User: Here are the target, a Lar family restriction alleviation protein from Enterobacteriaceae, and a starting antibody Fv.

Target: MKQSELPKCPTCGQTVEYFAKEGRWSGVAEIRCFGHHRIGSHFAAGDKHGVRERLIREWHEMTENVNREKNS

Starting design: VH: EVQLVESGGGLMRPGGSLKLSCAASGFTLRIYEMSWVRQTPEKRLEWVAYISRGGGDAYYADTEKGRFTISRDNAKNTLYLQLSSLKIEDTAMYYCVRDGLFPGEGYYWGQGTSVTVSS VL: DIKMTQSPSSMYASLGERVTFTCKASQDVDDYLSWFQQRPGKSPKTLIYRADELADGVPSRFSGSGSGQDYSLTISSLEYEDMGVYFCLQNFDLPFTFGGGTKLELK

Predicted starting complex, target first:
Amino acid sequence: MKQSELPKCPTCGQTVEYFAKEGRWSGVAEIRCFGHHRIGSHFAAGDKHGVRERLIREWHEMTENVNREKNS
Amino acid sequence: EVQLVESGGGLMRPGGSLKLSCAASGFTLRIYEMSWVRQTPEKRLEWVAYISRGGGDAYYADTEKGRFTISRDNAKNTLYLQLSSLKIEDTAMYYCVRDGLFPGEGYYWGQGTSVTVSS
Amino acid sequence: DIKMTQSPSSMYASLGERVTFTCKASQDVDDYLSWFQQRPGKSPKTLIYRADELADGVPSRFSGSGSGQDYSLTISSLEYEDMGVYFCLQNFDLPFTFGGGTKLELK
Repeated sequence: MKQSELPKCPTCGQTVEYFAKEGRWSGVAEIRCFGHHRIGSHFAAGDKHGVRERLIREWHEMTENVNREKNS
Repeated sequence: EVQLVESGGGLMRPGGSLKLSCAASGFTLRIYEMSWVRQTPEKRLEWVAYISRGGGDAYYADTEKGRFTISRDNAKNTLYLQLSSLKIEDTAMYYCVRDGLFPGEGYYWGQGTSVTVSS
Repeated sequence: DIKMTQSPSSMYASLGERVTFTCKASQDVDDYLSWFQQRPGKSPKTLIYRADELADGVPSRFSGSGSGQDYSLTISSLEYEDMGVYFCLQNFDLPFTFGGGTKLELK
């Protein structure tokens, strides 16, 4: 999935980007906006594809939680 | 209110086993990554284990690899750490730690449960 | 393993002083660095995460700075309740590692 296809941040309305960086044994991945809203995860080195798919799903879930709080 | 309450610690002999539990309340555990961290009698902090939101990925410190198992039951809002083949150096206060998700959320630490391993 | 070095192991400071803690990583940790406070007999409490982001409920006199391998925590004006031990943690690469801590005592 391309970066431009991610839902915009529900709090600030800005576009978001996917970031991943590996260290020696593991890595960190994030979906984040300029307003510092983000969701992150750790993954074993070599598992960048798996963590990307999981974070895209989790960003959607986080977006729904924020929208639910606004409607409360 | 957000709470993490650990239980299951105790006094053990080397080679024994314990299962620690961490009951979460005030938030939905399922959407958070979780860890166990321990504090030794010398007050050093040591990360022990990490588990992903869905429980599909778990990572361990090398000193505990093969002996400890982290797991979660999201339906029960509970995190676990199975300790096996205990050693004297596993003596510590064990903390359940929630990783942050929303802005302003750093790690949230539980109250801890004490594990003592002695001959 | 990424070694996290905190020095000195103890500091003395007076109420109202500006206090700075340092944490040095043996490798770049890309701002995946948190600061914790532990008061005697209590669980650690997060002050700063992602190098410079203030956790909710933490007074604004606390701030974090740094990048790469060199990170700092600052208390702009020391208050009595700030006594305790301060730890840093990197969670960039396994195994995640803590510094040895710096104890802050009132002068």

How does the antibody sit?

Reply: Every structure and binding effect here is a model prediction, not an experimental finding. H: and L: mark the antibody's heavy and light chains, each numbered sequentially; unprefixed residues are the target's.

The heavy chain lies along the strand from I39 to A44 and pairs charges with R54 and E58 on a helix. The light chain covers the turn between K21 and S26, and forms salt bridges with K21, E30 and R38.

User: What does the first round, H:Y59F with H:F102Y, do to affinity?

Reply: It raises predicted affinity, giving a new lead. In CDR-H2, H:F59 still rests against H42, F43 and A44, without the hydrogen bond to the A44 backbone. In CDR-H3, H:Y102 leaves M62 and V66 and finds no lasting partner. These losses don't explain the gain.

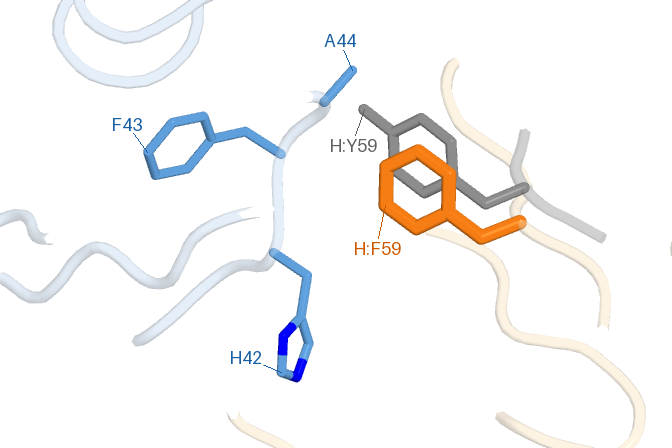
H:Y59F beside target H42, F43 and A44, with the old side chain gray, the new one orange and target residues blue. Here and below, any dashes link polar atoms that lie close in one sampled model; the text goes by what most predictions agree on, which may be fewer bonds.

User: Are H:E33P and L:F92K favourable or unfavourable?

Reply: Unfavourable in the model, so the current lead stays. Proline in CDR-H1 cannot keep the glutamate's hydrogen bond to S41. In CDR-L3, lysine gives up the ring's packing against K21, G23 and V28, only grazing S26 and V28. The pose shifts, and either loss could be responsible.

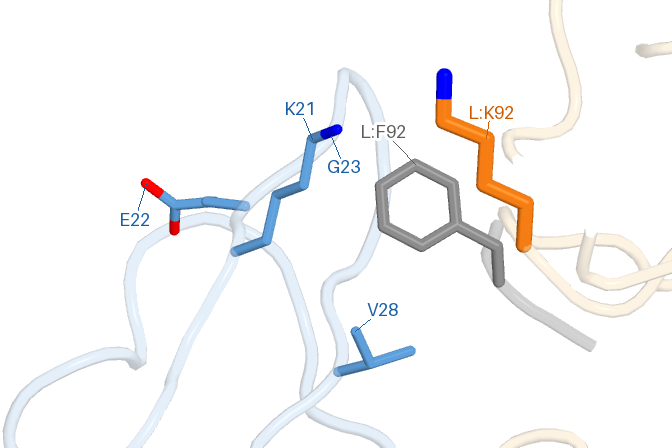
L:F92K with target K21, E22, G23 and V28.

User: Do L:Y32F and L:R50Q improve binding, or are they a liability?

Reply: They are a predicted liability and are dropped. Both weaken pairing with E30: L:F32 in CDR-L1 still packs but loses its hydrogen bond, while L:Q50 in CDR-L2 replaces a salt bridge with a neutral hydrogen bond. That probably outweighs removing a positive charge near R32 and R38.

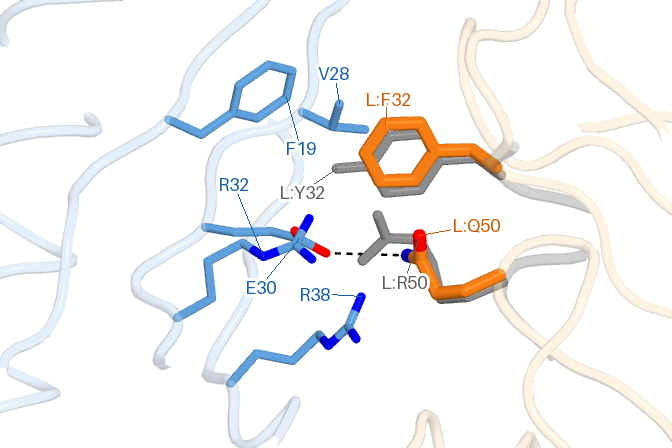
L:Y32F and L:R50Q among target F19, V28, E30, R32 and R38.

User: Are H:R30L and H:R53Y bad news for binding?

Reply: Yes, by prediction, and neither is kept. H:30 makes no stable contact either way. In CDR-H2, H:Y53 lies against R54 and hydrogen-bonds to E58, but loses arginine's salt bridge with E58 and its bond to the G40 backbone. The H:D57 bridge to R54 also goes, suggesting this helix prefers charged partners.

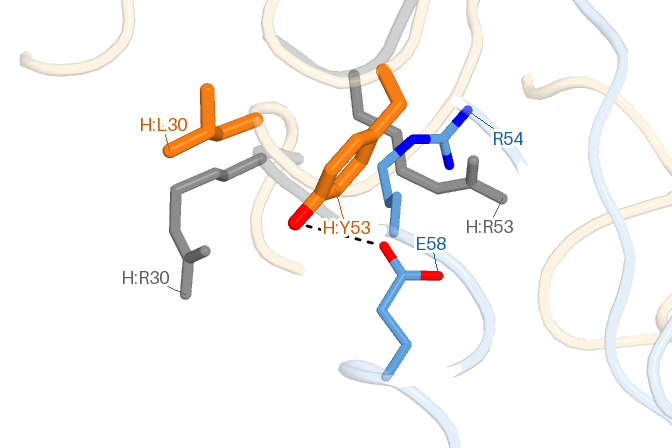
H:R53Y and H:R30L with target R54 and E58, the old binder laid onto the new pose.

User: Is binding preserved, improved or reduced following L:Y32I and L:E53R?

Reply: Reduced, as modelled, so the lead is unchanged. L:I32 touches V28 but no longer reaches E30. In CDR-L2, L:R53 gains a hydrogen bond to H36 but forfeits the salt bridge with R38. Reversing the charge beside a target arginine is plausibly costly.

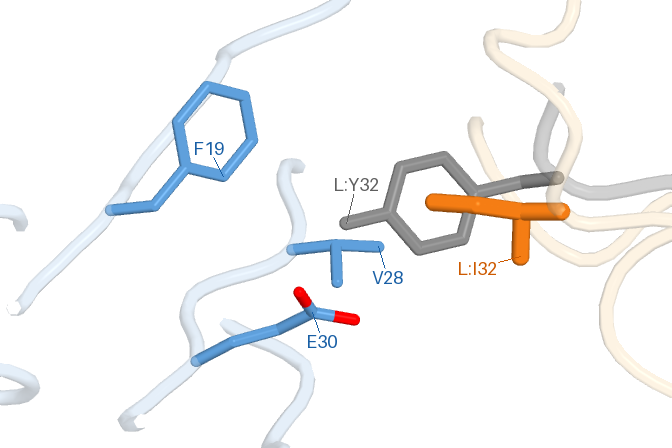
L:Y32I with target F19, V28 and E30.

User: What do L:Y49V and L:D93S do to affinity?

Reply: They lower predicted affinity and are discarded. Framework position L:49 only brushes R38 with either residue. In CDR-L3, L:D93 hydrogen-bonds to the backbone of R24, W25 and S26 and to the S26 side chain, whereas serine hardly reaches S26. Releasing that turn seems the likelier cause.

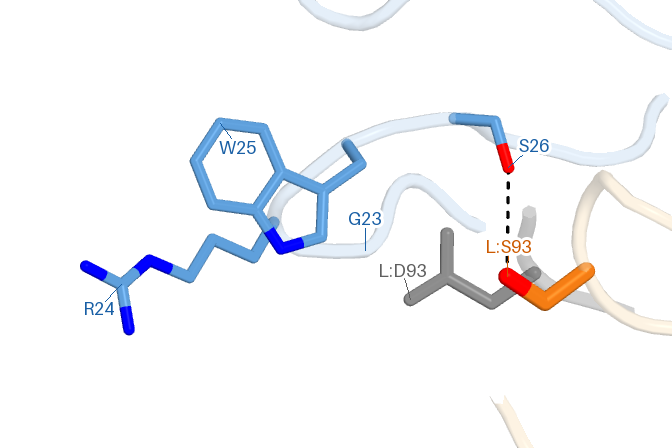
L:D93S at target G23, R24, W25 and S26.

User: Are H:Y102E and L:D30Y favourable or unfavourable?

Reply: Favourable in the prediction, and both join the lead. H:E102 rests against I39, where tyrosine had no stable contact. In CDR-L1, L:Y30 keeps packing against K21 without the salt bridge. H:L101 moves from I39 to V28 and bonds to R38 through its backbone, while H:D99 gains a hydrogen bond to H42. This resettling of CDR-H3 may be the benefit.

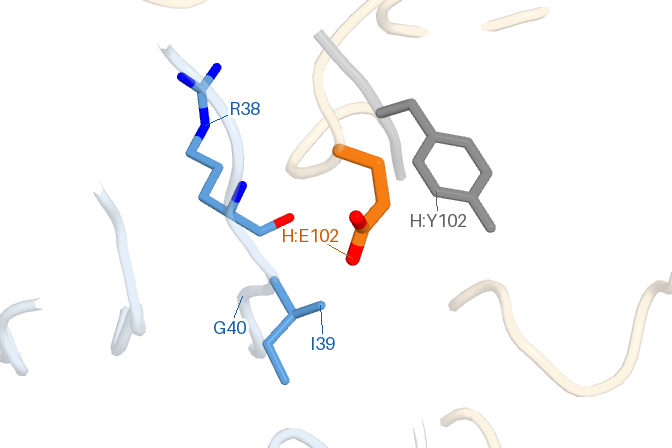
H:Y102E near target R38, I39 and G40, the old binder laid onto the new pose.

User: Do H:E102L and L:F92W improve binding, or are they a liability?

Reply: They are a large predicted liability, so the lead stands. H:L102 loses I39, and both H:E33 and H:D99 lose hydrogen bonds to H42. L:W92 keeps phenylalanine's contacts with K21, E22 and G23 and adds V28. The heavy-chain losses may matter most, though the bulkier ring could be unsettling the fit.

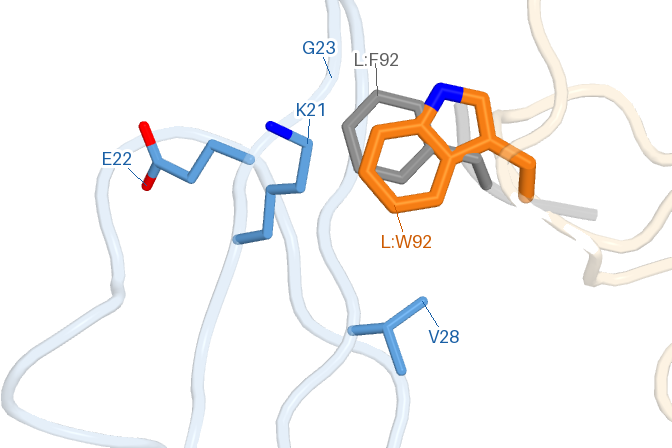
L:F92W with target K21, E22, G23 and V28.

User: Are H:Y50S and L:Y30D bad news?

Reply: Yes, the model expects weaker binding, and both are left out. In CDR-H2, serine cannot replace the H:Y50 ring against H42, and H:D99 and H:L101 lose that histidine too. L:D30 restores the K21 salt bridge, which apparently cannot make up for uncovering H42.

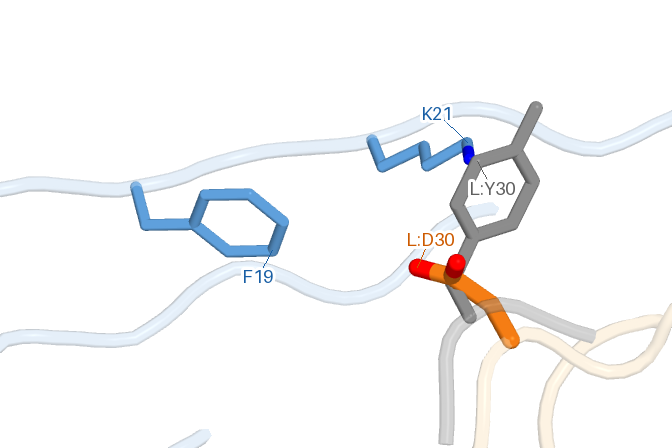
L:Y30D beside target F19 and K21.

User: Is binding preserved, improved or reduced following L:R50Q and L:E53L?

Reply: Predicted binding is reduced, and the lead holds. The salt bridges to E30 and R38 both go: L:Q50 only skims E30, and L:L53 has no lasting contact. H:D99 picks up R38 but leaves H42. These neighbouring target charges appear to want their opposites in CDR-L2.

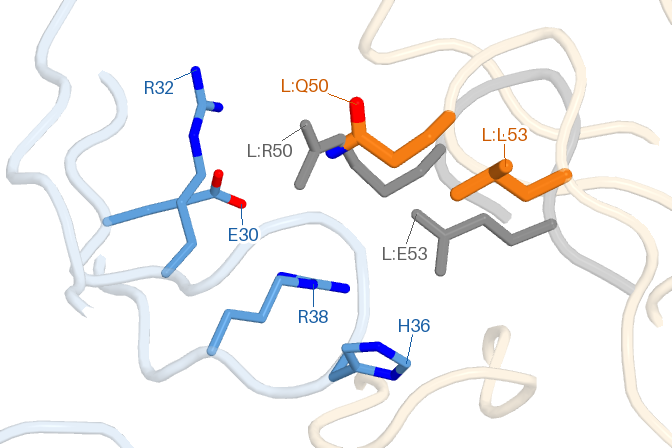
L:R50Q and L:E53L with target E30, R32, H36 and R38.

User: What do L:Y30L and L:F92H do to affinity?

Reply: They lower predicted affinity sharply and are rejected. Both original rings lie against K21, with L:F92 also covering E22 and G23. The edited antibody has no reliable modelled placement, so its contacts cannot explain the drop.

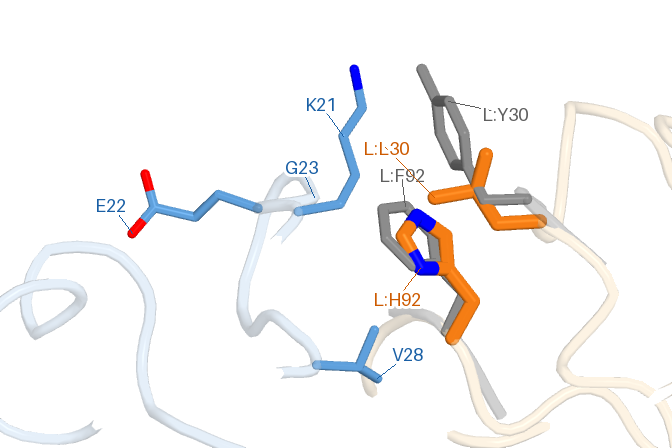
L:F92H and L:Y30L with target K21, E22, G23 and V28.

User: Are H:F59Y and L:F92A favourable or unfavourable?

Reply: Strongly unfavourable in the model, so neither carries forward. H:Y59 regains its bond to the A44 backbone but leaves F43. L:A92 loses the patch from K21 to G23, and several CDR-H3 contacts disappear. Alanine is probably too small here, though the tyrosine may share the cost.

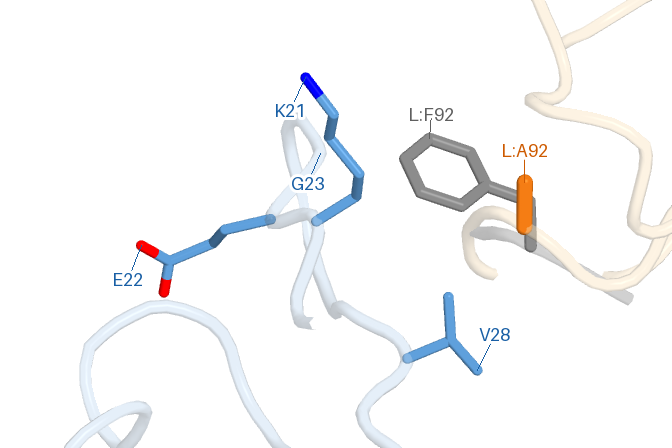
L:F92A with target K21, E22, G23 and V28.

User: Do H:S52N and L:L94V improve binding, or are they a liability?

Reply: They improve predicted binding and enter the current lead. In CDR-H2, H:N52 just brushes R54, where serine had no stable contact. In CDR-L3, L:V94 keeps leucine's packing and backbone hydrogen bond at S26 and adds W25. H:F59 now reaches S26 too, although H:E102 leaves I39. A snugger fit around the turn may explain the gain.

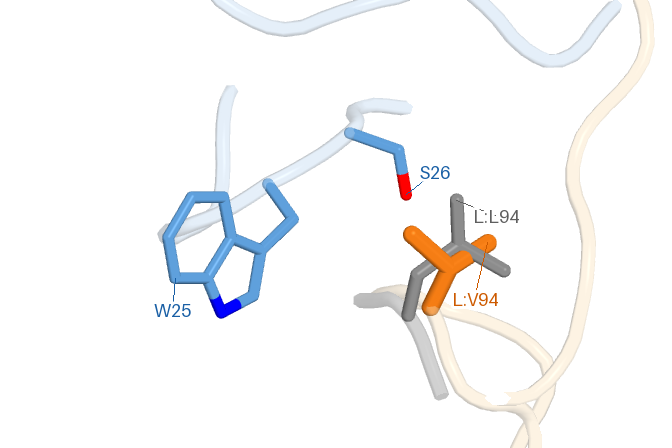
L:L94V beside target W25 and S26.

User: Are H:F59G and L:F92I bad news?

Reply: Yes, in the prediction, and the lead is retained. Glycine removes the ring's packing against S26, H42, F43 and A44. L:I92 keeps K21 and touches V28, but loses E22 and G23. Both surfaces seem to suit a broad, flat side chain.

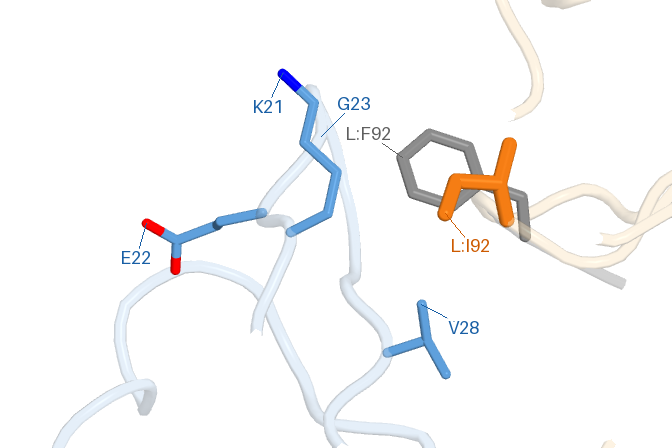
L:F92I with target K21, E22, G23 and V28.

User: Is binding preserved, improved or reduced following H:F59Y and L:D93F?

Reply: Greatly reduced, as computed, so both are set aside. H:Y59 bonds to the A44 backbone but loses S26. L:F93 lies against G23 and W25, yet its ring cannot make aspartate's hydrogen bonds to the turn. Packing appears to be a poor substitute there.

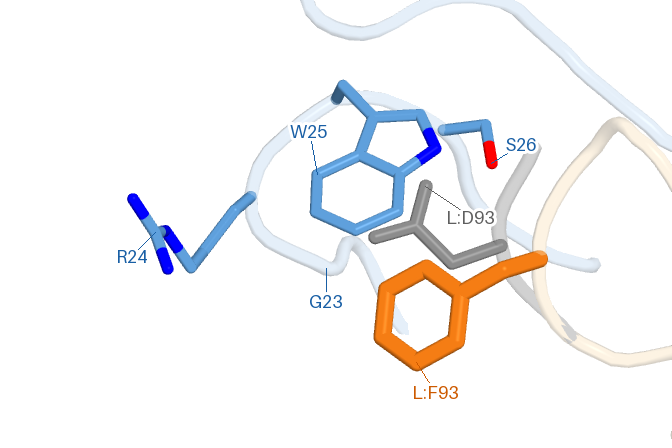
L:D93F at target G23, R24, W25 and S26.

User: What do H:F59Y and L:D93V do to affinity?

Reply: They lower predicted affinity greatly and are not adopted. H:Y59 again bonds to A44, this time losing S26 and H42. L:V93 only grazes G23 and S26, and L:V94 loses W25. The missing aspartate bonds are a likely cause, though the tyrosine's share cannot be separated.

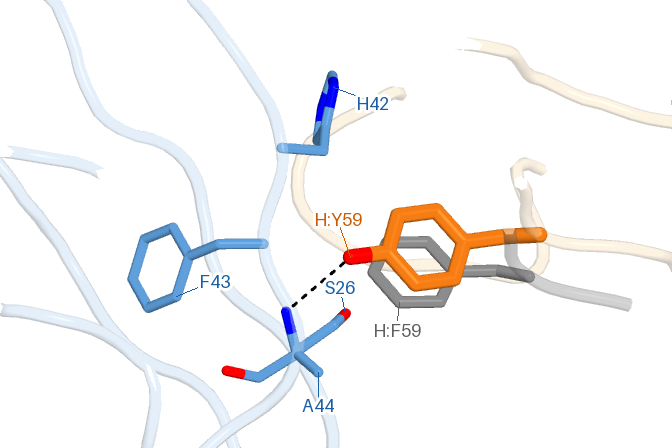
H:F59Y with target S26, H42, F43 and A44.

User: Which design comes out best, and what does this target want?

Reply: The best carries H:S52N, H:Y59F, H:F102E, L:D30Y and L:L94V. It is predicted to bind far better than the start, with a confidently modelled interface.

Final design: VH: EVQLVESGGGLMRPGGSLKLSCAASGFTLRIYEMSWVRQTPEKRLEWVAYINRGGGDAFYADTEKGRFTISRDNAKNTLYLQLSSLKIEDTAMYYCVRDGLEPGEGYYWGQGTSVTVSS VL: DIKMTQSPSSMYASLGERVTFTCKASQDVYDYLSWFQQRPGKSPKTLIYRADELADGVPSRFSGSGSGQDYSLTISSLEYEDMGVYFCLQNFDVPFTFGGGTKLELK

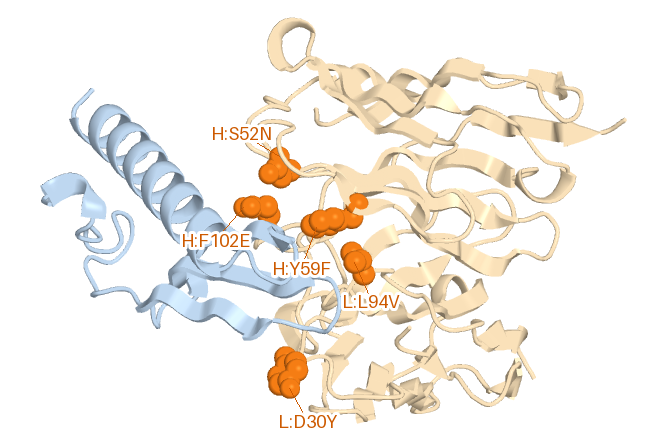
The whole final complex, with the target pale blue, the binder pale orange and side chains that differ from the start as orange spheres.

Edits come in pairs throughout, so preferences at single positions are inferences. The predictions favour aspartate at L:93 to hydrogen-bond with the turn from R24 to S26, with a compact valine at L:94 beside it. They favour phenylalanine at L:92 and tyrosine at L:30 against K21. Around H42, they favour tyrosine at H:50, phenylalanine at H:59 and leucine at H:101, with H:E33 bonding to S41. H:N52 and H:E102 belong to improving pairs but have no firm final contact to explain their value.

Target charges appear to want complementary partners: L:R50 and the L:Y32 hydroxyl for E30, L:E53 for R38, H:R53 for E58 and H:D57 for R54. The K21 salt bridge looks dispensable. The predictions argue against neutralising or reversing the other charge pairs, stripping the rings at H:50 or H:59, and replacing L:F92 or L:D93, where every substitution tried belongs to a design expected to bind more weakly.